# Reading the Lys33 loop: what an antibody needs to hold this transferase

The residue to watch on this target is a lysine. It sits in a loop at the end of a helix, and in the starting model acidic side chains from both antibody chains reach for it. The target is nucleoside 2-deoxyribosyltransferase from Pseudomonadota, an enzyme that moves deoxyribose between nucleobases. The binder is an antibody Fv, numbered sequentially along each chain.

Every structure here is computed, and every stated effect on binding comes from computational scoring, not from an experiment. Whether any of these designs really binds is unknown.

Target sequence: MFEIVEAGKGFYLASRASIPERSAQWRHLRDEKGWNIISTWIDEAGAGETACFGELWSRIKGEISGASCLLLYVEPDDFPLKGALVEVGLAMGEGIPIYVAAPGITLEGLTMRPLGSWVIHPTVTVFQSLDDALEAAAKHPGVRKVI

Starting design: VH: EVQLVQSGAEVKKPGASVKVSCKASGYNFKDYYLYWVRQAPGQGLEWIGEIFAYNGYSNFNEKFKSRATLTVDTSTSTAYLELSSLRSEDTAVYYCARTPKIRYWGQGTLVTVSS VL: DIQMTQSPSSLSASVGDRVTITCKASQNIYTNLAWFQQKPGKAPKGLIYSASNLESGVPSRFSGSGSGTDFTLTISSLQPEDFATYYCQQSFGFTDTFGQGTKVEIK

In silico complex, binder last:
């Protein structure tokens, strides 16, 4: 049984923030396709700059705490992951589901290279496509906007 | 100024393929989705699909998924729609549009499929 | 999957009339609906996005309302340049769908 989340709760989308086109893709999903992505970093990365990264990370922590789930998007060229792994750790600490969209990535060995053994954690599910990860996220309340 | 300039009209026989181009200018091509929409003579608008120019992420109307291919060439800022196994009912004006699609449309490309 | 049904399919009106066009979705699309105007031989032009937000440069006589499955485009006082075909479009989730269109003609 899942807990009922409050209205307006959405999902936190994490990806490599240093790729501005990635944040543009996420803004499209939020603004054009009705996905309730609550990650505010997507409005700042590559479009302008934040004057205070400490404030940004405090805001990120609050956003993840309020999310129904976290979706991590990663492509082969995104490694090594940096801030995105911190976001995953915050979500894991909150006990919310984590969905990993890893197109083009084959997980190898006991340590699940190149992602890492953390993907074996019971709250983590890995998909080979963004669409499958979004479908999984859509099962949670608030992932799609109401009004 | 954002411009989307499409390739010229095409005449094709049933069973052939067509490749329509959409050359973009006036913006950073890789930051945006491109949509493809068609309109058969006297008919309404029909969404074919979309592609994100940076990484090729695409979604399709299920009706076209098996016959349509969307691609981009970032070096020329050009998007392409290829539609295969053409039928006479594929006769239409084909439009590209940039996100937000509310604002930016190409001029259209007439594709005629006739025996 | 998501079917969009517009009403009416055509209407005749005079300059100055209030015109109302409706669009119904086969399932909840929240506010993920846009309205477009198209004149013969031209590409569509966007009017309203997110059900109720007026696109920049669009006259204020155009307005949109609704959420869920029922949506309305209103032209408060019809002008000569408003005689055109109007389409709604949903963009919920993975795919888009247009309504079949509403032709607004001079009475």
């Amino acid at each position: 049984m899942f807990e009922i989340v409050e209205a307006g709760k959405g999902f936190y989308l994490a990806s490599r923030a240093s790729i501005p086109e990635r944040s543009a893709q996420w803004r499209h999903l939020r603004d054009e396709k009705g996905w309730n992505i609550i990650s505010t970093w997507i409005d700042e990365a590559g479009a302008g700059e934040t004057a205070c990264f400490g404030e940004l990370w405090s805001r990120i922590k609050g956003e993840i705490s309020g999310a129904s789930c976290l979706l991590l998007y990663v492509e082969p060229d995104d490694f090594p992951l940096k801030g995105a792994l911190v976001e995953v750790g915050l979500a894991m600490g909150e006990g919310i589901p984590i969905y990993v969209a890893a197109p083009g990535i084959t997980l190898e060995g006991l340590t699940m290279r190149p992602l890492g053994s953390w993907v074996i954690h019971p709250t983590v599910t890995v998909f080979q496509s963004l669409d499958d990860a979004l479908e999984a996220a859509a099962k949670h309340p608030g992932v799609r906007k109401v009004i | 100024e954002v411009q989307l300039v499409q390739s010229g009209a095409e005449v094709k026989k049933p069973g052939a393929s067509v490749k329509v181009s959409c050359k973009a200018s006036g913006y950073n091509f890789k930051d945006y989705y491109l949509y493809w929409v068609r309109q058969a003579p006297g008919q309404g608008l029909e969404w074919i699909g979309e592609i994100f120019a940076y990484n090729g992420y695409s979604n399709f109307n299920e009706k076209f998924k098996s016959r349509a291919t969307l691609t981009v060439d970032t070096s020329t800022s050009t998007a392409y729609l290829e539609l295969s196994s053409l039928r006479s009912e594929d006769t239409a004006v084909y439009y590209c549009a940039r996100t937000p699609k509310i604002r930016y449309w190409g001029q259209g490309t007439l594709v005629t499929v006739s025996s | 999957d998501i079917q969009m049904t517009q009403s009416p399919s055509s209407l005749s009106a005079s300059v100055g009339d209030r015109v109302t066009i409706t669009c119904k979705a086969s399932q909840n699309i929240y506010t993920n609906l846009a309205w477009f105007q198209q004149k013969p031989g031209k590409a569509p032009k966007g009017l309203i996005y997110s059900a109720s937000n007026l696109e920049s440069g669009v006259p204020s006589r155009f307005s949109g309302s609704g959420s869920g499955t029922d949506f309305t485009l209103t032209i408060s006082s019809l002008q000569p340049e408003d005689f055109a075909t109007y389409y709604c479009q949903q963009s919920f989730g993975f795919t888009d769908t247009f309504g079949q269109g509403t032709k607004v003609e001079i009475k």

The lysine is target Lys33. Heavy-chain Glu50 and light-chain Asp96 both form salt bridges with it, and the backbone of light-chain Gly93 bonds to its backbone. To one side, heavy-chain CDR1 and CDR2 lie on the helix carrying Glu21, Gln25 and His28. To the other, the light chain covers Trp35 and the C-terminal stretch from Leu130 to Val146. Each variant below changes the working design, meaning the best one so far.

## Light-chain CDR3 beside Glu32 and Lys33

The first variant is light-chain S91K. Ser91 is a small CDR-L3 residue whose side chain hydrogen-bonds to the backbone of target Glu32. With lysine there, the modelled interface deteriorates severely, and the starting design stays in place. The new side chain has no reliable modelled position. A likely problem is a second positive charge brought close to Lys33.

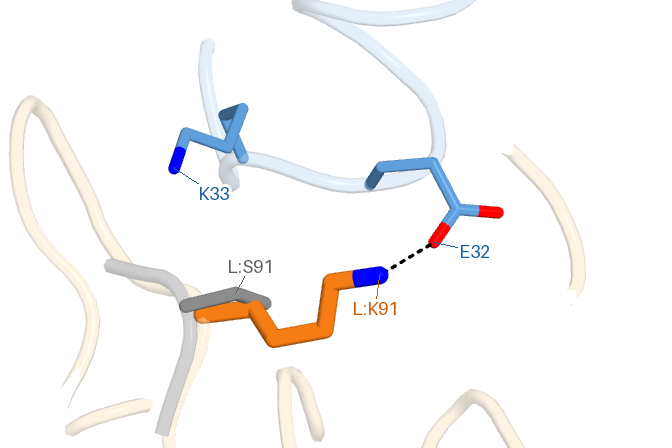
Light-chain S91K near target Glu32 and Lys33, with the old side chain in gray, the new one in orange and target residues in blue. Throughout, dashed lines are the polar contacts of just the one model drawn; some don't hold up in repeat predictions, and the text doesn't count them.

## Heavy-chain CDR1 and CDR2 on the Glu21 helix

The next variant is heavy-chain F52Y. Phe52, in CDR-H2, rests its ring against target Glu21 and Gln25. The edit adds only a hydroxyl, yet it is predicted to impair binding drastically, so Phe52 remains. The model gives no dependable placement for Tyr52. The added polar group may simply be poorly accommodated where a plain ring fits.

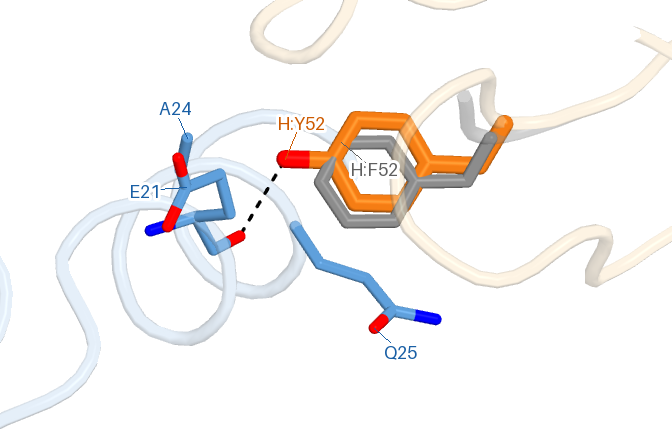
Heavy-chain F52Y near target Glu21, Ala24 and Gln25.

Three edits come together next: heavy-chain Y33H, light-chain S91N and light-chain F92Y. Tyr33 in CDR-H1 packs on target Gln25 and His28 and hydrogen-bonds to Gln25. Ser91 holds the Glu32 backbone, and Phe92 lies against Arg144. The modelled interface again gets far worse, and the working design is unchanged. None of the three new residues can be placed with confidence, so the contacts neither explain the drop nor say which edit causes it.

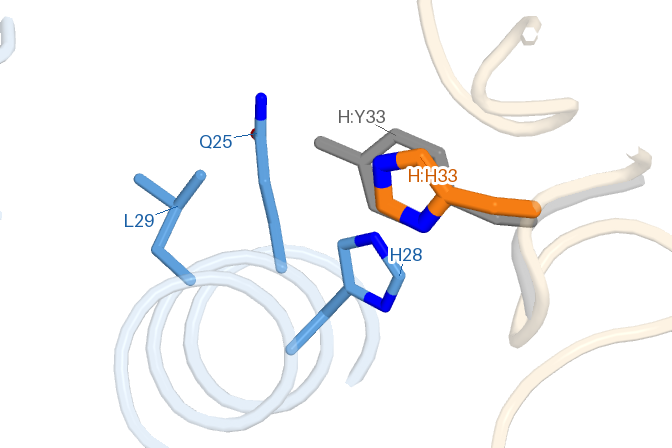
Heavy-chain Y33H near target Gln25, His28 and Leu29.

Another triple variant combines heavy-chain Y33E, heavy-chain Y57W and light-chain T31F. Tyr57, in CDR-H2, packs on target Leu130 and Asp131 and hydrogen-bonds to Asp131, while light-chain Thr31 makes no steady contact. Binding is predicted to be heavily impaired, and all three edits are dropped. Their positions are unclear in the model. Losing the tyrosine hydroxyl near Asp131 could contribute, but the edits cannot be separated.

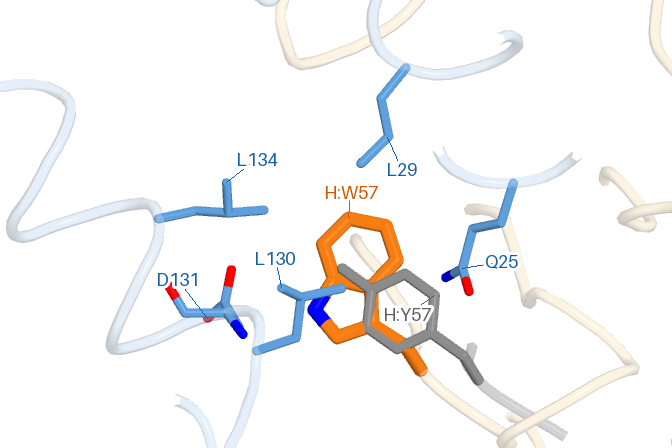
Heavy-chain Y57W near target Gln25, Leu29, Leu130, Asp131 and Leu134.

Then comes a single edit in CDR-H1, heavy-chain D31L. Asp31 sits close to target Glu21, a residue of the same charge. This time the modelled interface improves by a large margin, and Leu31 joins the working design. The leucine packs on Glu21, and heavy-chain Asn59 gains a hydrogen bond to Asp131. Relief from the repulsion between two acids is the likely reason.

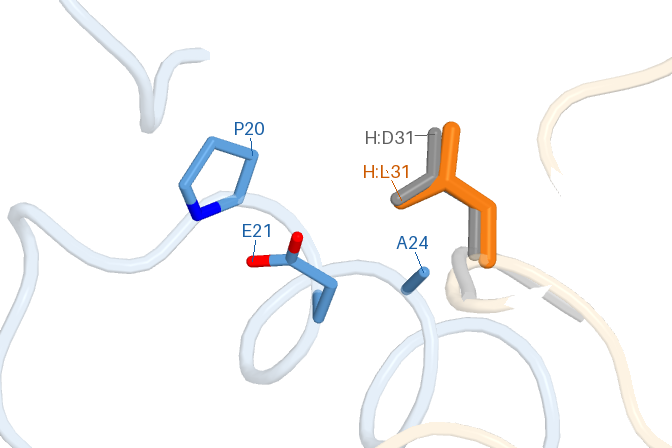
Heavy-chain D31L near target Pro20, Glu21 and Ala24.

## Light-chain CDR1 between Gly34 and Val146

The next variant joins heavy-chain Y33D with light-chain Y30E and N32F. In the current model, Tyr33 packs on target Gln25 and His28, light-chain Tyr30 covers Arg144 and Lys145, and Asn32 makes only loose contact with the stretch from Asp31 to Gly34. The outcome is a steep predicted loss, and nothing is carried forward. No new side chain settles into a trustworthy position. Phenylalanine offers no polar group to this charged stretch, which may hurt, but the variant cannot assign blame.

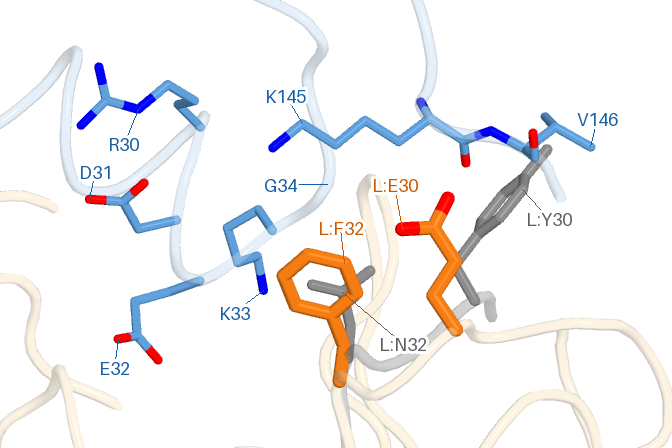
Light-chain N32F and Y30E near target Arg30, Asp31, Glu32, Lys33, Gly34, Lys145 and Val146.

Light-chain N32Y tests that position alone, replacing the same loosely held asparagine. The modelled interface deteriorates badly, so Asn32 stays. Yet Tyr32 makes contacts of its own: it hydrogen-bonds to the backbone of target Arg30 and packs on Asp31, Glu32 and Gly34. The backbone of light-chain Phe92 also gains a bond to Arg144. The cost appears elsewhere, as Gly93 loses its backbone pairing with Lys33, Asn59 loses Asp131, and Phe94 no longer packs on Asp131. The larger ring probably disturbs its neighbours.

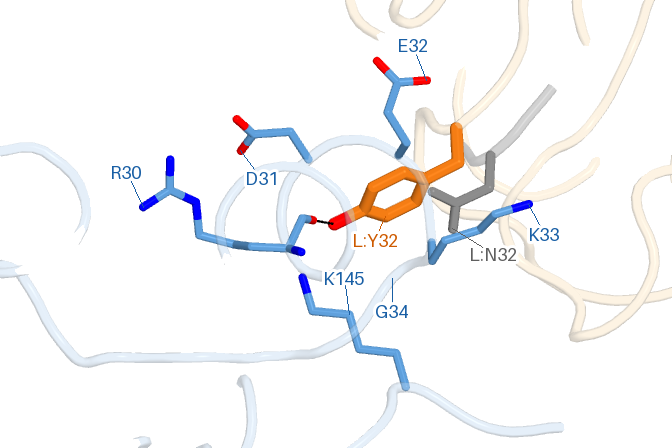
Light-chain N32Y near target Arg30, Asp31, Glu32, Lys33, Gly34 and Lys145.

Light-chain Y30G removes a whole side chain, the tyrosine packed on target Arg144 and Lys145. The variant is predicted to improve binding, and Gly30 enters the working design. Glycine only brushes Lys145, Val146 and Ile147, while light-chain Asn28 now packs on Val146. That new contact may offset part of the loss, but the contacts do not fully account for the gain.

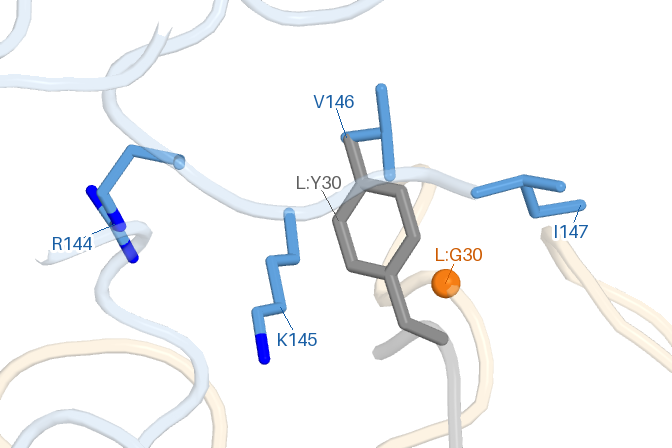
Light-chain Y30G near target Arg144, Lys145, Val146 and Ile147.

## The His28 face and the loops around it

Heavy-chain Y33T, heavy-chain A53P and light-chain I29V are tried together. Tyr33 packs on target Gln25 and His28; Ala53 and Ile29 have no steady target contact. The modelled interface improves, and all three edits are kept. Thr33 still packs on His28, heavy-chain Tyr35 gains a hydrogen bond to Lys33, and Glu50 gains one to His28. A smaller residue at 33 may leave room for these polar contacts, though the credit belongs to the set, not to any one edit.

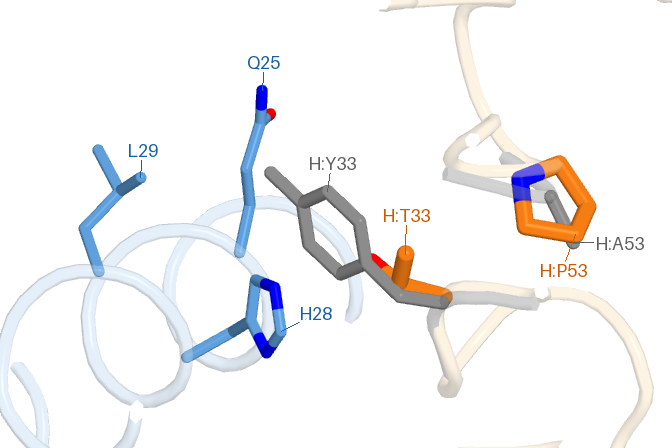
Heavy-chain Y33T and A53P near target Gln25, His28 and Leu29.

The next set is heavy-chain G56S, heavy-chain T99S and light-chain N32Y. Gly56 has no steady contact, Thr99 in CDR-H3 packs on target His28, and Asn32 now hydrogen-bonds to the backbone of Gly34. Predicted binding hardly moves, so the working design stands. Tyr32 packs on Glu32 and Gly34, and Ser99 makes only slight contact with His28. Tyr35 loses Lys33, Glu50 loses His28, and heavy-chain Pro100 no longer packs on Glu32. The new packing may roughly balance these losses.

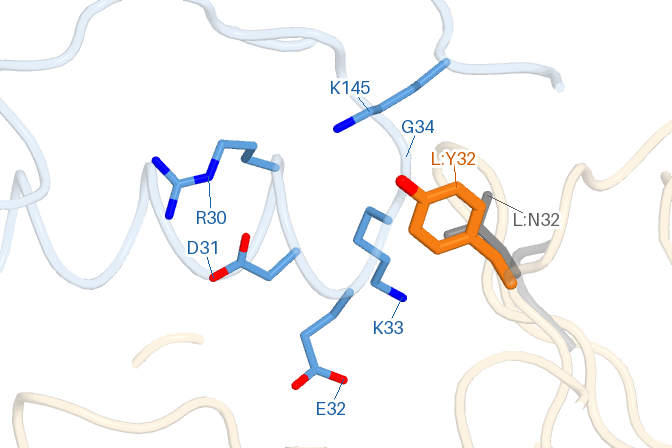
Light-chain N32Y near target Arg30, Asp31, Glu32, Lys33, Gly34 and Lys145.

Heavy-chain N55T and Y57V are then combined with light-chain T31V. Asn55 hydrogen-bonds to target Gln25 and Glu75, Tyr57 packs on Leu130 and Asp131 and hydrogen-bonds to Asp131, and Thr31 just grazes Ile147. The modelled interface deteriorates sharply, and the edits are discarded. The new side chains have no reliable positions. Valine has neither the ring nor the hydroxyl of Tyr57, a plausible cost, but the three effects remain entangled.

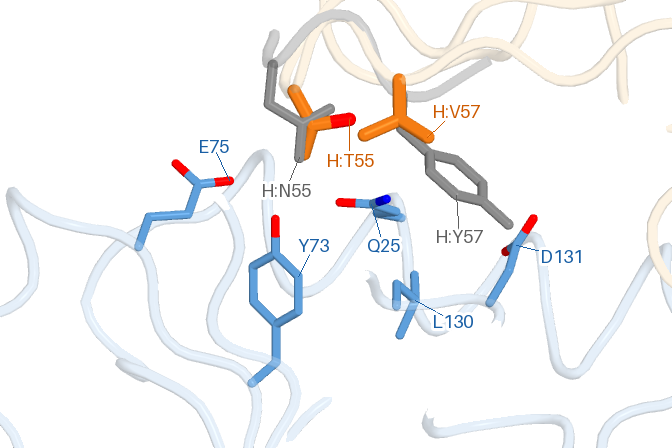
Heavy-chain N55T and Y57V, laid onto the earlier design's pose, near target Gln25, Tyr73, Glu75, Leu130 and Asp131.

Light-chain N32Y now returns as a single edit, again replacing the asparagine bonded to the Gly34 backbone. The predicted effect is neutral, and Asn32 is retained. Tyr32 packs on target Glu32, Gly34 and Lys145, heavy-chain Lys101 gains a salt bridge with Glu32, and Phe92 packs on Lys145. In exchange, the backbone of Gly93 loses its bond to Trp35. The same edit was costly when Tyr30 was still present, so Gly30 may give the new ring space, although other residues have changed too.

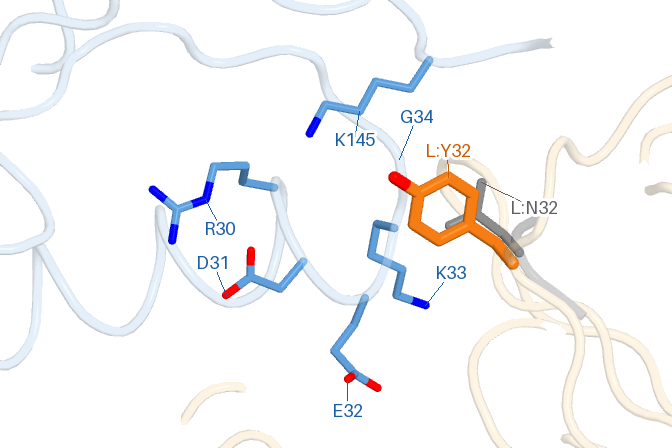
Light-chain N32Y near target Arg30, Asp31, Glu32, Lys33, Gly34 and Lys145.

## Aromatic side chains at the centre and the Asp131 edge

The next variant brings together heavy-chain Y35W, heavy-chain F52H and light-chain F94L. Tyr35 hydrogen-bonds to target Lys33, Phe52 packs on Glu21 and Gln25, and Phe94 packs on Trp35, Asp131, Leu134 and Glu135. Binding is predicted to be greatly impaired, and the working design holds. None of the replacements has a dependable pose. Two of the edits remove a phenyl ring from a packed site, which may matter, but their shares are unknown.

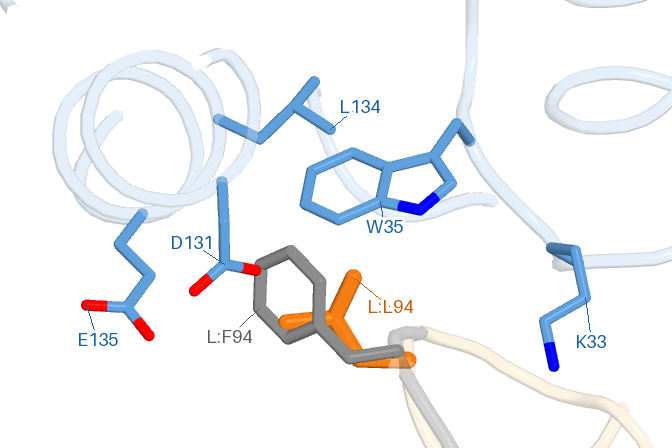
Light-chain F94L near target Lys33, Trp35, Asp131, Leu134 and Glu135.

Heavy-chain Y57F removes just the hydroxyl from the residue that packs on target Leu130 and Asp131 and hydrogen-bonds to Asp131. The modelled interface deteriorates plainly, though not drastically, and Tyr57 stays. Phe57 keeps the packing but loses the hydrogen bond. Asn59 also loses Asp131, Glu50 loses His28, and Asn55 loses Glu75, while Tyr54 gains packing on Arg22. The missing hydroxyl is the likely root.

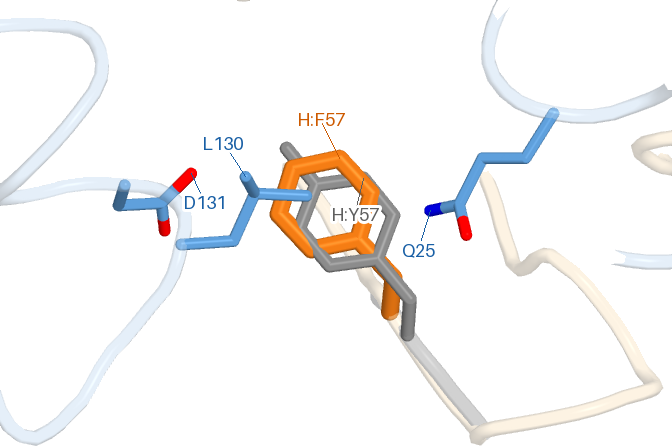
Heavy-chain Y57F near target Gln25, Leu130 and Asp131.

## What this target wants from a binder

The best design overall carries heavy-chain D31L, Y33T and A53P with light-chain I29V and Y30G, and its modelled interface is far better than the starting one.

Final design: VH: EVQLVQSGAEVKKPGASVKVSCKASGYNFKLYTLYWVRQAPGQGLEWIGEIFPYNGYSNFNEKFKSRATLTVDTSTSTAYLELSSLRSEDTAVYYCARTPKIRYWGQGTLVTVSS VL: DIQMTQSPSSLSASVGDRVTITCKASQNVGTNLAWFQQKPGKAPKGLIYSASNLESGVPSRFSGSGSGTDFTLTISSLQPEDFATYYCQQSFGFTDTFGQGTKVEIK

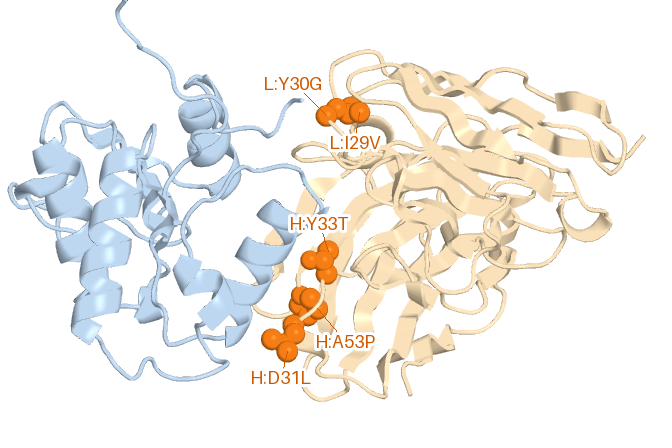
The whole final complex, with the target in pale blue, the binder in pale orange and the side chains that differ from the start as orange spheres.

The predictions favor acids around target Lys33: heavy-chain Glu50 and light-chain Asp96 bridge it throughout the accepted designs, though neither is tested by an edit. Beside them, light-chain 91 favors a small hydroxyl residue over lysine.

On the helix, heavy-chain 31 favors a nonpolar side chain, and an acid facing Glu21 is best avoided. Position 52 favors a plain phenyl ring; even one added hydroxyl is predicted to be costly. Position 57 favors tyrosine, for both its ring and its hydroxyl at Asp131. Threonine at 33 is part of a favorable set, while histidine, glutamate and aspartate there appear only in failing sets, so that preference is tentative.

In the light chain, position 30 favors glycine over tyrosine. Position 32 suits asparagine, and tyrosine is tolerated only in the later background. Phe94 is probably worth keeping for its broad packing, but its replacement was never tested alone.